# Designing a nanobody against a DUF4404 domain-containing protein

The surface this nanobody covers is mostly helical and rich in charged side chains, especially glutamates, with a few hydrophobic ones among them. It belongs to a DUF4404 domain-containing protein from Methylococcaceae, and the sequence shown may be just one domain. All structures here, and the effect of every mutation, are inferred by computation rather than measured.

Target sequence: MAEKEVSEALFKLRTEVEKLEQGHPELRNKLEGLLEKLENRFEAGADGQHLQLVDEVRETVERFEVEHPTATAVVAEFLQVLSSIGV

Starting nanobody: QVKLQESGGGLVQPGGSLRLSCASSVPVSSFSFTGWYRQAPGKQRELVAGIYRNGVGFYADSVKGRFTISRDDAKNTVFLQMNSLTTEDTAVYYCNARGGPRGRRSDYWGQGTQVTVSS

Folding the sequences together gives this model.
Amino acid sequence: MAEKEVSEALFKLRTEVEKLEQGHPELRNKLEGLLEKLENRFEAGADGQHLQLVDEVRETVERFEVEHPTATAVVAEFLQVLSSIGV
Amino acid sequence: QVKLQESGGGLVQPGGSLRLSCASSVPVSSFSFTGWYRQAPGKQRELVAGIYRNGVGFYADSVKGRFTISRDDAKNTVFLQMNSLTTEDTAVYYCNARGGPRGRRSDYWGQGTQVTVSS
């Protein structure tokens, strides 16, 4: 996946996270922390571990979706964008 | 230790242009992400434009085609060129930077600069 396409996906993830500020500030903060980990991993070096991080983030966010049923639409969009990075 | 200072805001007529600057006390190329947010009275803060370390700019749909983010590493400054302004662009604009030389997790914010679009 080209570096520009990854950066575009990361920007979309950030815009989705910001939608949660009004109704779900705790979830917003959790997703912000995961997004920062993704941004740092893709930027800090191509050591091949970024795919493992994407999988770990996906699993964590899937648990958040179960725990936060009133935020399902935003979490589902986050997961959709996240999967575009993974392969 | 990291300091961001915004400038370039002001009063402009609809259809006009402004260029915002965000000067950094550390190299702007050391940030993983630098972005411009805005907040209008009574509204939530929104991300309007960002630039990742690779230098490519990205935009919210509401400003796409009208705003351009760029980075000048020699001046340690990130710019937001705002064209075709409307009254809906009236807000305080904040510079935000994330990461840094050691991969820090915290964000840095400037003080904000007021942009007012009014006839």
């Amino acid at each position: 996946m080209a570096e520009k396409e990854v950066s575009e996906a990361l920007f979309k993830l950030r815009t989705e996270v910001e939608k949660l500020e009004q109704g779900h500030p705790e979830l917003r903060n959790k997703l912000e922390g995961l997004l920062e980990k993704l941004e740092n991993r893709f930027e800090a070096g191509a050591d091949g571990q970024h795919l493992q991080l994407v999988d770990e983030v996906r699993e964590t966010v899937e648990r958040f979706e179960v725990e936060h049923p009133t935020a399902t639409a935003v979490v589902a969009e986050f997961l959709q964008v996240l999967s575009s990075i993974g392969v | 230790q990291v300091k961001l200072q915004e400038s370039g805001g002001g009063l402009v007529q609809p259809g006009g242009s402004l260029r915002l600057s965000c000067a950094s006390s550390v190299p702007v190329s050391s940030f993983s992400f630098t972005g411009w947010y805005r907040q209008a009275p009574g509204k939530q803060r929104e991300l309007v434009a960002g630039i990742y370390r690779n230098g490519v700019g990205f935009y919210a749909d509401s400003v796409k085609g009208r705003f351009t983010i760029s980075r000048d590493d020699a001046k340690n400054t990130v710019f937001l060129q705002m064209n075709s302004l409307t009254t809906e662009d009236t807000a305080v604009y904040y510079c935000n930077a994330r990461g840094g030389p050691r991969g820090r997790r915290s964000d840095y914010w400037g003080q904000g600069t007021q942009v007012t679009v009014s006839s």

Residues are numbered sequentially along each chain, not by an antibody scheme. Mutations are always in the binder. Each design is built on and compared with the reference, the best design so far, which at first is the starting nanobody.

1. Does Asn54→His + Arg105→Tyr push the predicted affinity up or down? Down. In the reference, Asn54 of CDR2 rests against the target's Glu3 and hydrogen-bonds to its Ser7, while Arg105 of CDR3 has no stable contact. The mutant cannot be placed reliably on the target. Histidine may fit poorly where the smaller amide sits, but the tyrosine could also be responsible.

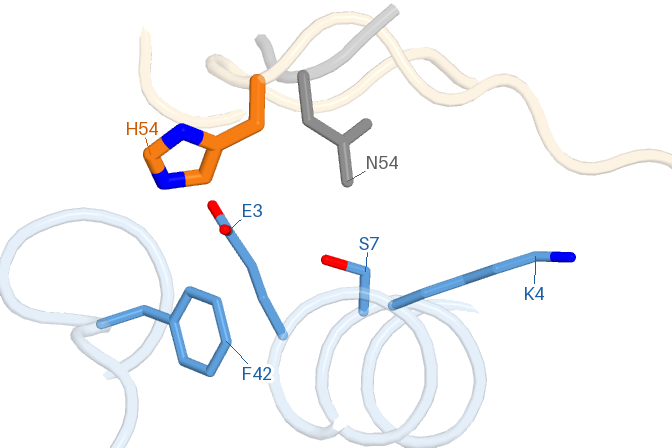
Asn54→His near the target's Glu3, Lys4 and Ser7, with the old side chain gray, the new one orange and target residues blue. Throughout, dashed lines are the polar contacts of just the one model drawn; the discussion ignores those that don't recur across predictions.

2. Is predicted binding lower or higher after Gly50→Arg + Arg98→Gly? Much lower. Gly50 of CDR2 grazes the target's Phe11. Arg98 of CDR3 forms salt bridges with the target's Glu32 and Glu36, though it also lies near the like charges of Arg14 and Arg28. No dependable complex emerges for the mutant. An arginine at 50 may crowd Phe11, and a glycine at 98 may loosen the loop.

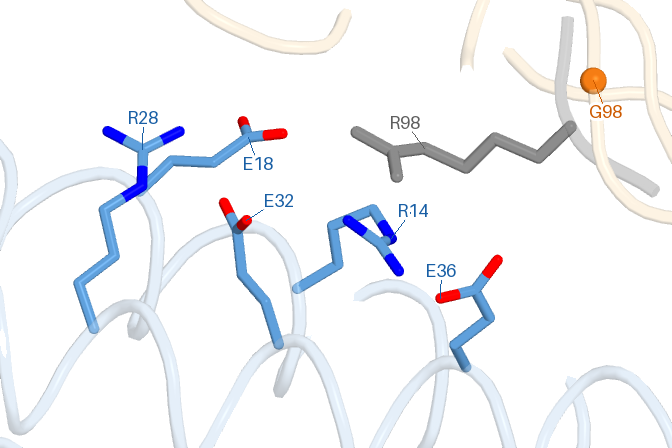
Arg98→Gly among the target's Arg14, Arg28, Glu32 and Glu36.

3. Is the Arg53→Lys + Arg98→Thr variant expected to hold the target as well as before? Yes, and even better. In CDR2, Lys53 keeps the arginine's salt bridge to the target's Glu43. Thr98 only brushes the target's Arg14 and Glu39, giving up Arg98's salt bridges but also its closeness to positive charges. The binder's Tyr37 gains a hydrogen bond to Arg14, and its Ser32 gains one to Glu43. Relief of repulsion is a plausible reason, though neither mutation is tested alone. This design becomes the reference.

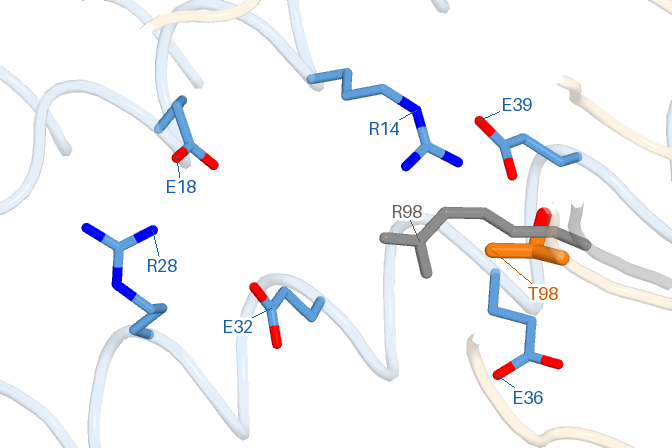
Arg98→Thr with the target's Arg14, Arg28, Glu32, Glu36 and Glu39.

4. Does Tyr52→Gln + Lys53→Gln give the target a stronger predicted partner than the reference? No, a far weaker one. Tyr52 of CDR2 nestles against the target's Ser7, Leu10, Phe11 and Glu39, hydrogen-bonding to Glu39 and to the backbone of Leu10 and Phe11. Glutamines offer neither its broad ring nor the charge that pairs Lys53 with Glu43. That may be why the mutant's position on the target is uncertain.

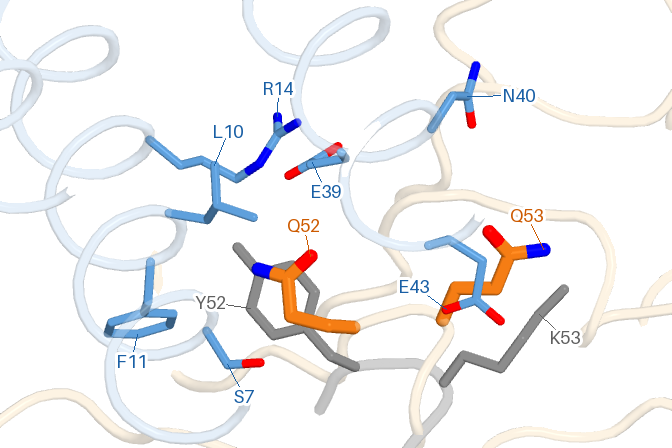
Tyr52→Gln + Lys53→Gln beside the target's Ser7, Leu10, Phe11, Glu39 and Glu43.

5. Which way does Tyr52→Leu + Asn96→Asp move the computed affinity? Sharply down. Leucine is hydrophobic but lacks Tyr52's flat ring and hydrogen-bonding hydroxyl. Asn96 of CDR3 has only a glancing contact with the target's Arg14. An aspartate might be expected to suit that neighbor, yet the pair yields no trustworthy binding arrangement.

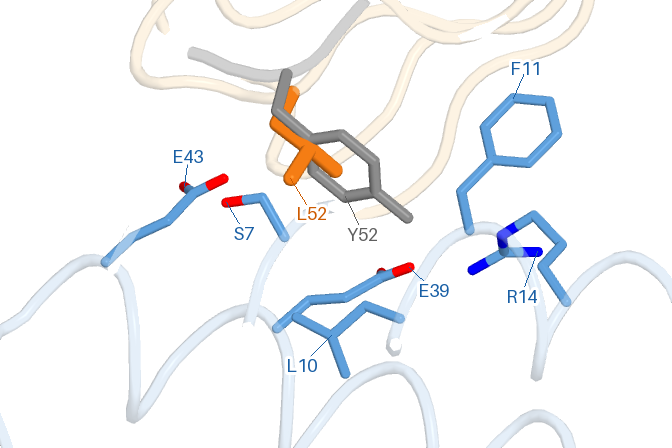
Tyr52→Leu beside the target's Ser7, Leu10, Phe11 and Glu39.

6. After Val56→Tyr + Tyr59→Val, both in CDR2, is modelled binding lower or higher? Higher. Val56 lies against the target's Lys4, whereas Tyr56 covers Glu3 as well, and the binder's Phe58 now also reaches Lys4. Position 59 skims the target's Phe11 with either side chain. A ring lying over the aliphatic stems of charged residues may explain the gain, although the valine could contribute. Both mutations join the reference.

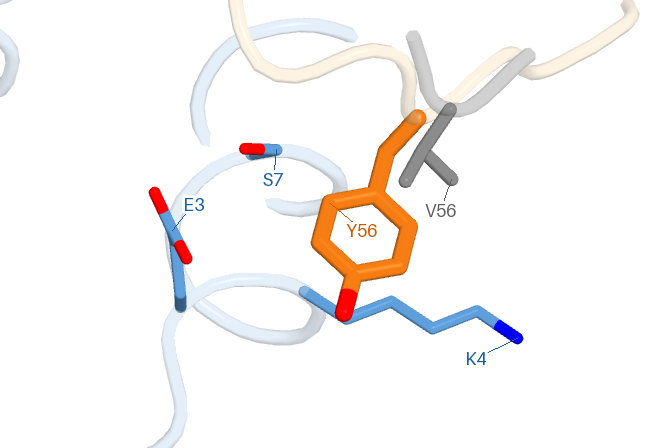
Val56→Tyr next to the target's Glu3, Lys4 and Ser7.

7. Is Tyr52→Val + Phe58→His predicted to keep as good a hold on the target? No, it holds less well. Val52 retains only a faint contact with the target's Ser7, leaving Leu10, Phe11 and Glu39. His58 stays against the target's Ser7, Glu8 and Phe11 and adds a hydrogen bond to Ser7, but loses Lys4. The salt bridge from the binder's Lys53 to Glu43 also goes. Valine seems too short to fill the tyrosine's place.

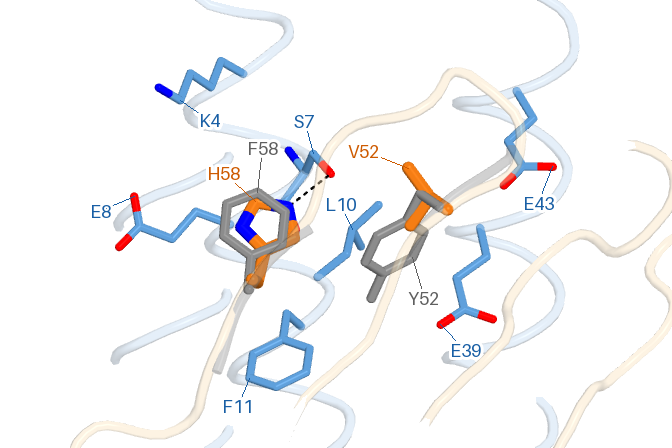
Tyr52→Val + Phe58→His with the target's Lys4, Ser7, Glu8, Leu10, Phe11 and Glu39.

8. Would Ser32→Ile + Tyr52→Asn make a stronger partner in the prediction? No, a weaker one. In CDR1, Ile32 trades the serine's hydrogen bond to the target's Glu43 for contact with Glu39 and Asn40. Asn52 hydrogen-bonds to the target's Ser7 and Glu43 but abandons Leu10 and Phe11, and the binder's Lys53 loses its salt bridge. New polar contacts apparently do not make up for these losses.

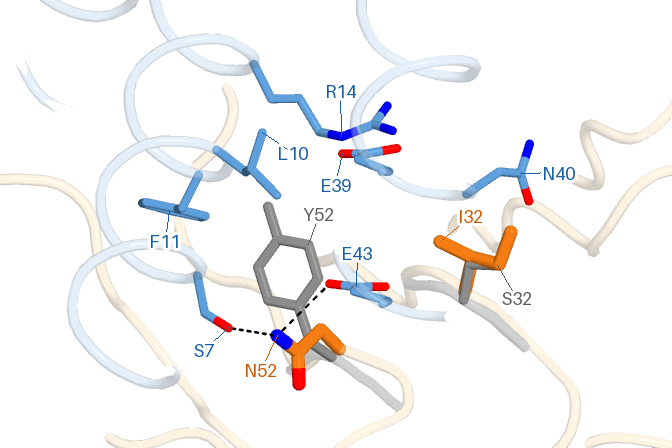
Ser32→Ile + Tyr52→Asn near the target's Ser7, Phe11, Glu39, Asn40 and Glu43.

9. Does Phe33→Ser + Tyr52→Leu raise or lower the expected affinity? It lowers it greatly. Phe33 of CDR1 leans on the target's Phe11 and Arg14, and Tyr52 also meets Phe11. With both rings removed, the binder finds no convincing placement. The target's exposed phenylalanine probably needs this aromatic company.

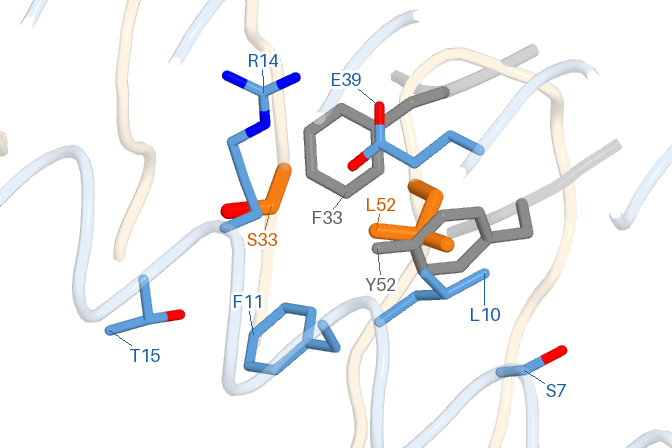
Phe33→Ser + Tyr52→Leu around the target's Leu10, Phe11 and Arg14.

10. Is computed binding lower or higher with Tyr52→His + Phe58→Ile? Far lower. His52 touches the target's Ser7 and hydrogen-bonds to Glu39, but no longer lies against Leu10 or Phe11. Ile58 keeps the target's Ser7, Glu8 and Phe11 while losing Lys4. The binder shifts on the target, and its Lys53 loses the salt bridge to Glu43. The smaller side chains may be unable to hold CDR2 in place.

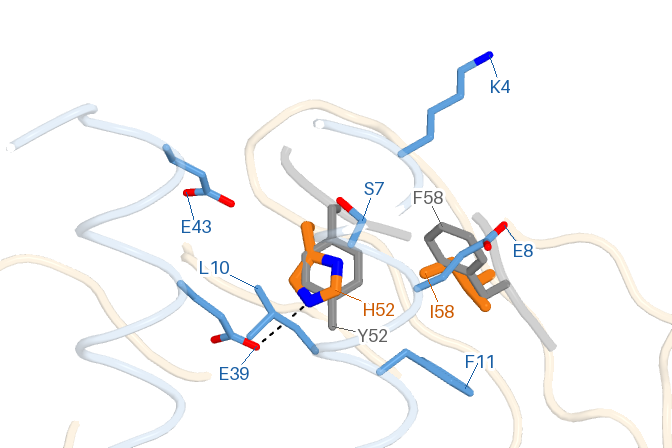
Tyr52→His + Phe58→Ile with the target's Lys4, Ser7, Leu10, Phe11 and Glu39.

11. Does the Tyr52→Arg + Tyr56→Leu variant still grip as well in the model? No, much less well. Arg52 reaches the target's Leu10 and forms a salt bridge with Glu39, but it loses Phe11 and brings positive charge near Arg14. Leu56 gives up the target's Glu3 and Lys4 and merely grazes Ser7. The salt bridge looks like poor compensation for the lost aromatic packing.

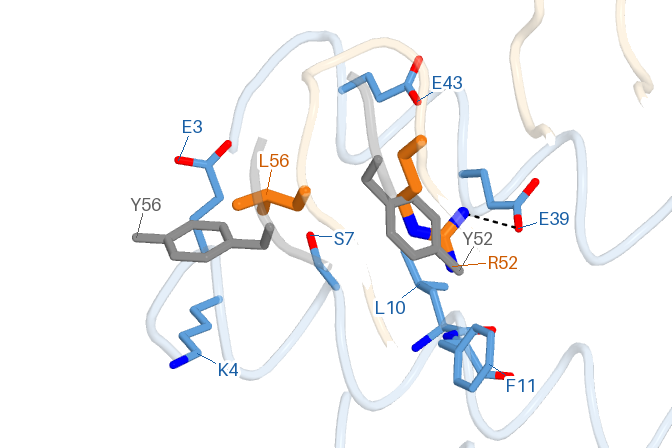
Tyr52→Arg + Tyr56→Leu beside the target's Glu3, Lys4, Leu10, Phe11 and Glu39.

12. Is Thr98→Leu + Gly100→Asn, both in CDR3, predicted to give the target a stronger partner? Yes, a stronger one. Leu98, like the threonine, only brushes the target's Arg14. Gly100 has no lasting contact, whereas Asn100 hydrogen-bonds to the target's Asn40. In the binder's framework, Arg45 regains a salt bridge to the target's Glu21, while Tyr37 loses its hydrogen bond to Arg14. The pairing of amides may help, but its share cannot be separated from the leucine's. This design is the new reference.

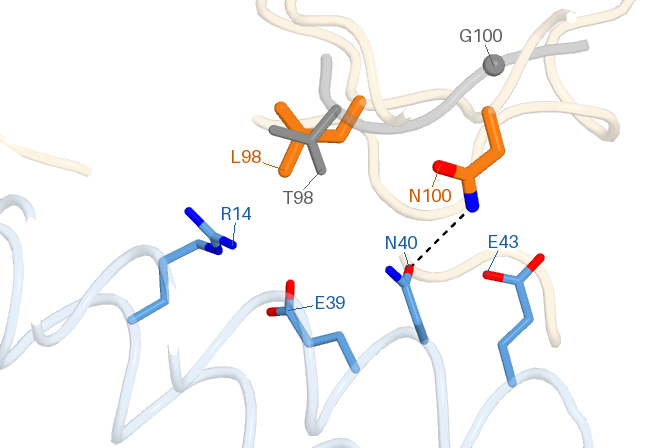
Thr98→Leu + Gly100→Asn near the target's Arg14, Glu39 and Asn40.

13. Does Asn54→Asp + Phe58→Tyr send the predicted affinity up or down? A long way down. Asp54 keeps the hydrogen bond to the target's Ser7 but replaces the one to Glu3 with a meeting of negative charges. Tyr58 adds hydrogen bonds to the target's Ser7 and the backbone of Lys4 and Glu8, though it no longer packs against Lys4. Repulsion at Glu3 is a likely cost, and burying the new hydroxyl could be another.

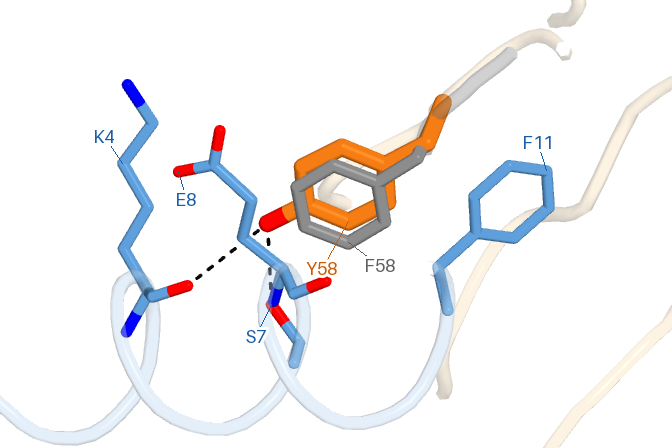
Phe58→Tyr against the target's Lys4, Ser7, Glu8 and Phe11.

14. Is binding expected to be lower or higher after Val59→Thr + Arg105→Thr? Lower. Position 59 skims the target's Phe11 as before. In the present reference, Arg105 lies near the target's Arg14 but forms a salt bridge with Glu39 and hydrogen bonds to Asn40 and the backbone of Glu36. Thr105 keeps only contact with Glu36 and the bond to Asn40, and the binder's Asn100 loses its own bond there. The short, neutral side chain probably suits this acidic patch less well.

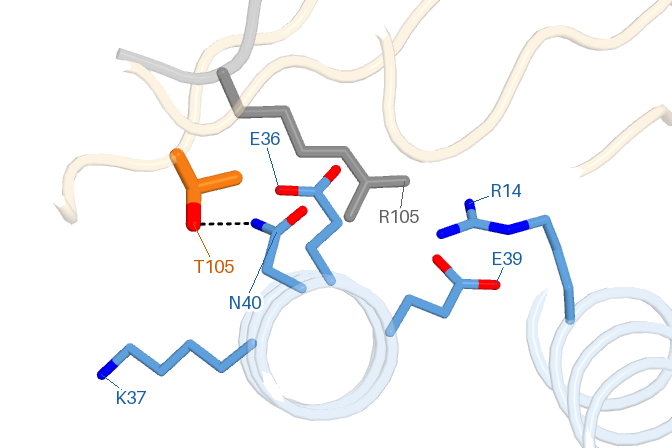
Arg105→Thr facing the target's Arg14, Glu36, Glu39 and Asn40.

15. Does Pro101→Thr + Arg105→Thr preserve the modelled hold on the target? No, it weakens it. Position 101 of CDR3 makes no persistent contact with either side chain. Thr105 again lacks the salt bridge to the target's Glu39, and the binder's Phe33 slips off the target's Phe11. A repeated decline with Thr105 suggests the arginine matters, though removing a proline could also alter the loop.

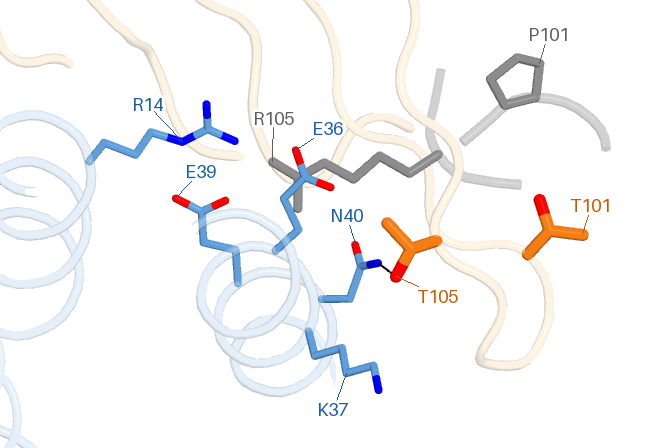
Pro101→Thr + Arg105→Thr near the target's Glu36, Glu39 and Asn40.

16. Does Phe33→Asn + Phe58→Ile offer a stronger computed partner than the reference? No, a much weaker one. Asn33 leaves the target's Phe11 and Arg14 and has only slight contact with Glu39. Ile58 again falls short of the target's Lys4, and the binder's Tyr52 loses its hold on Glu39. The rings around Phe11 appear to work as a group.

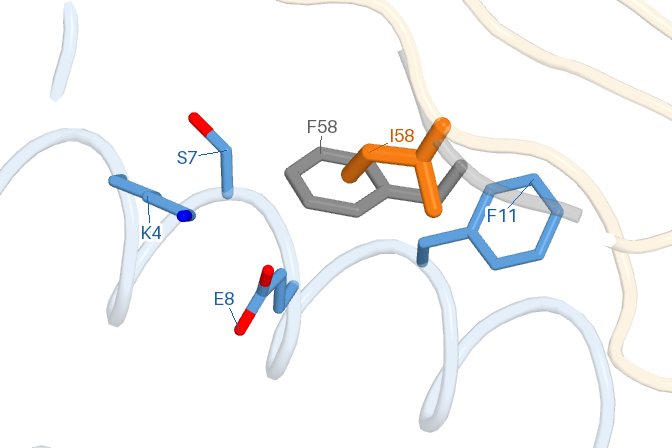
Phe58→Ile beside the target's Lys4, Ser7, Glu8 and Phe11.

17. Does Val59→Thr + Gly99→Leu move the predicted affinity up or down? Neither, it seems. Thr59 grazes the target's Phe11 as valine does, and position 99 of CDR3 has no consistent contact before or after. This apparent tolerance of Thr59 points toward Arg105→Thr as the cost in design 14. The reference is kept.

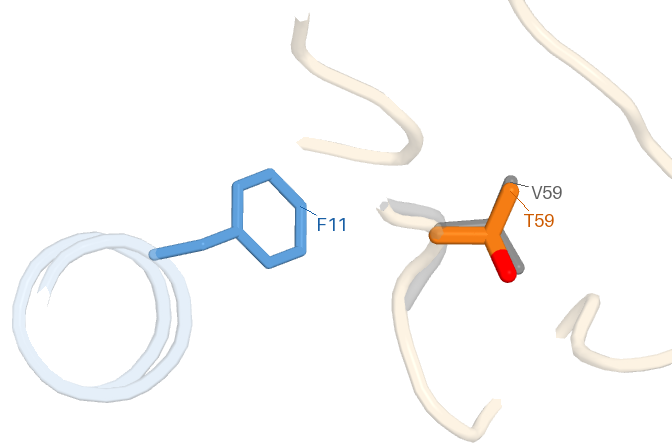
Val59→Thr near the target's Phe11.

18. Is modelled binding lower or higher after Ser32→Tyr + Leu98→Pro? Much lower. Tyr32 lies against the target's Glu36, Glu39 and Asn40 but forfeits the serine's hydrogen bond to Glu43. Pro98 makes only light contact with the target's Arg14, Glu32 and Glu36, and the binder's Asn100 loses its bond to Asn40. The bulky ring may crowd CDR3, or the proline may bend it unfavorably.

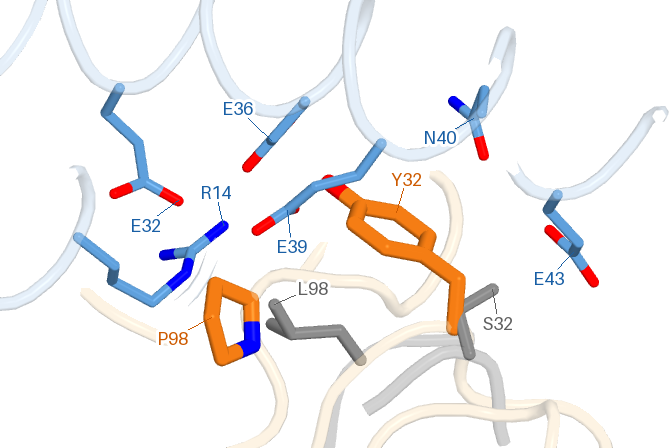
Ser32→Tyr + Leu98→Pro with the target's Arg14, Glu36, Glu39, Asn40 and Glu43.

The best overall is design 12, which differs from the start by Arg53→Lys + Val56→Tyr + Tyr59→Val + Arg98→Leu + Gly100→Asn. It is predicted to bind far better than the starting nanobody, with a confidently modelled interface.

Final nanobody: QVKLQESGGGLVQPGGSLRLSCASSVPVSSFSFTGWYRQAPGKQRELVAGIYKNGYGFVADSVKGRFTISRDDAKNTVFLQMNSLTTEDTAVYYCNALGNPRGRRSDYWGQGTQVTVSS

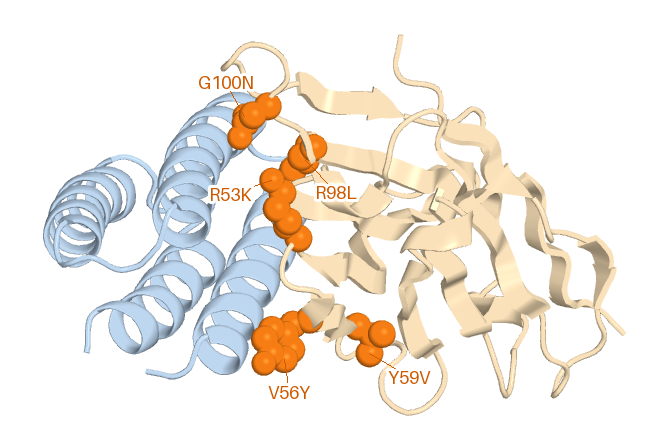
The final complex, with the target pale blue, the binder pale orange and side chains that differ from the start as orange spheres.

For this target, the predictions favor an aromatic core around its Phe11, formed by the binder's Phe33, Tyr52 and Phe58 with Leu47 alongside. Tyr52 has the most evidence, since every design replacing it fares worse, though always with a second mutation. Toward the target's Glu3, Lys4 and Ser7, they favor a broad ring at binder position 56 and a neutral amide at 54.

Around that core, the predictions favor polar partners for the target's acidic rim. The binder's small Ser32 and positive Lys53 meet Glu43, its Arg105 meets Glu39, its Asn100 meets Asn40, and its framework Arg45 meets Glu18 and Glu21. Position 98, beside the target's Arg14, does best with uncharged threonine or leucine, although designs with glycine or proline there do badly. Binder positions 59 and 99 appear tolerant. The changes to avoid are negative charge beside the target's Glu3, bulk at binder position 32 and probably 50, and trading a core ring for an extra hydrogen bond or salt bridge.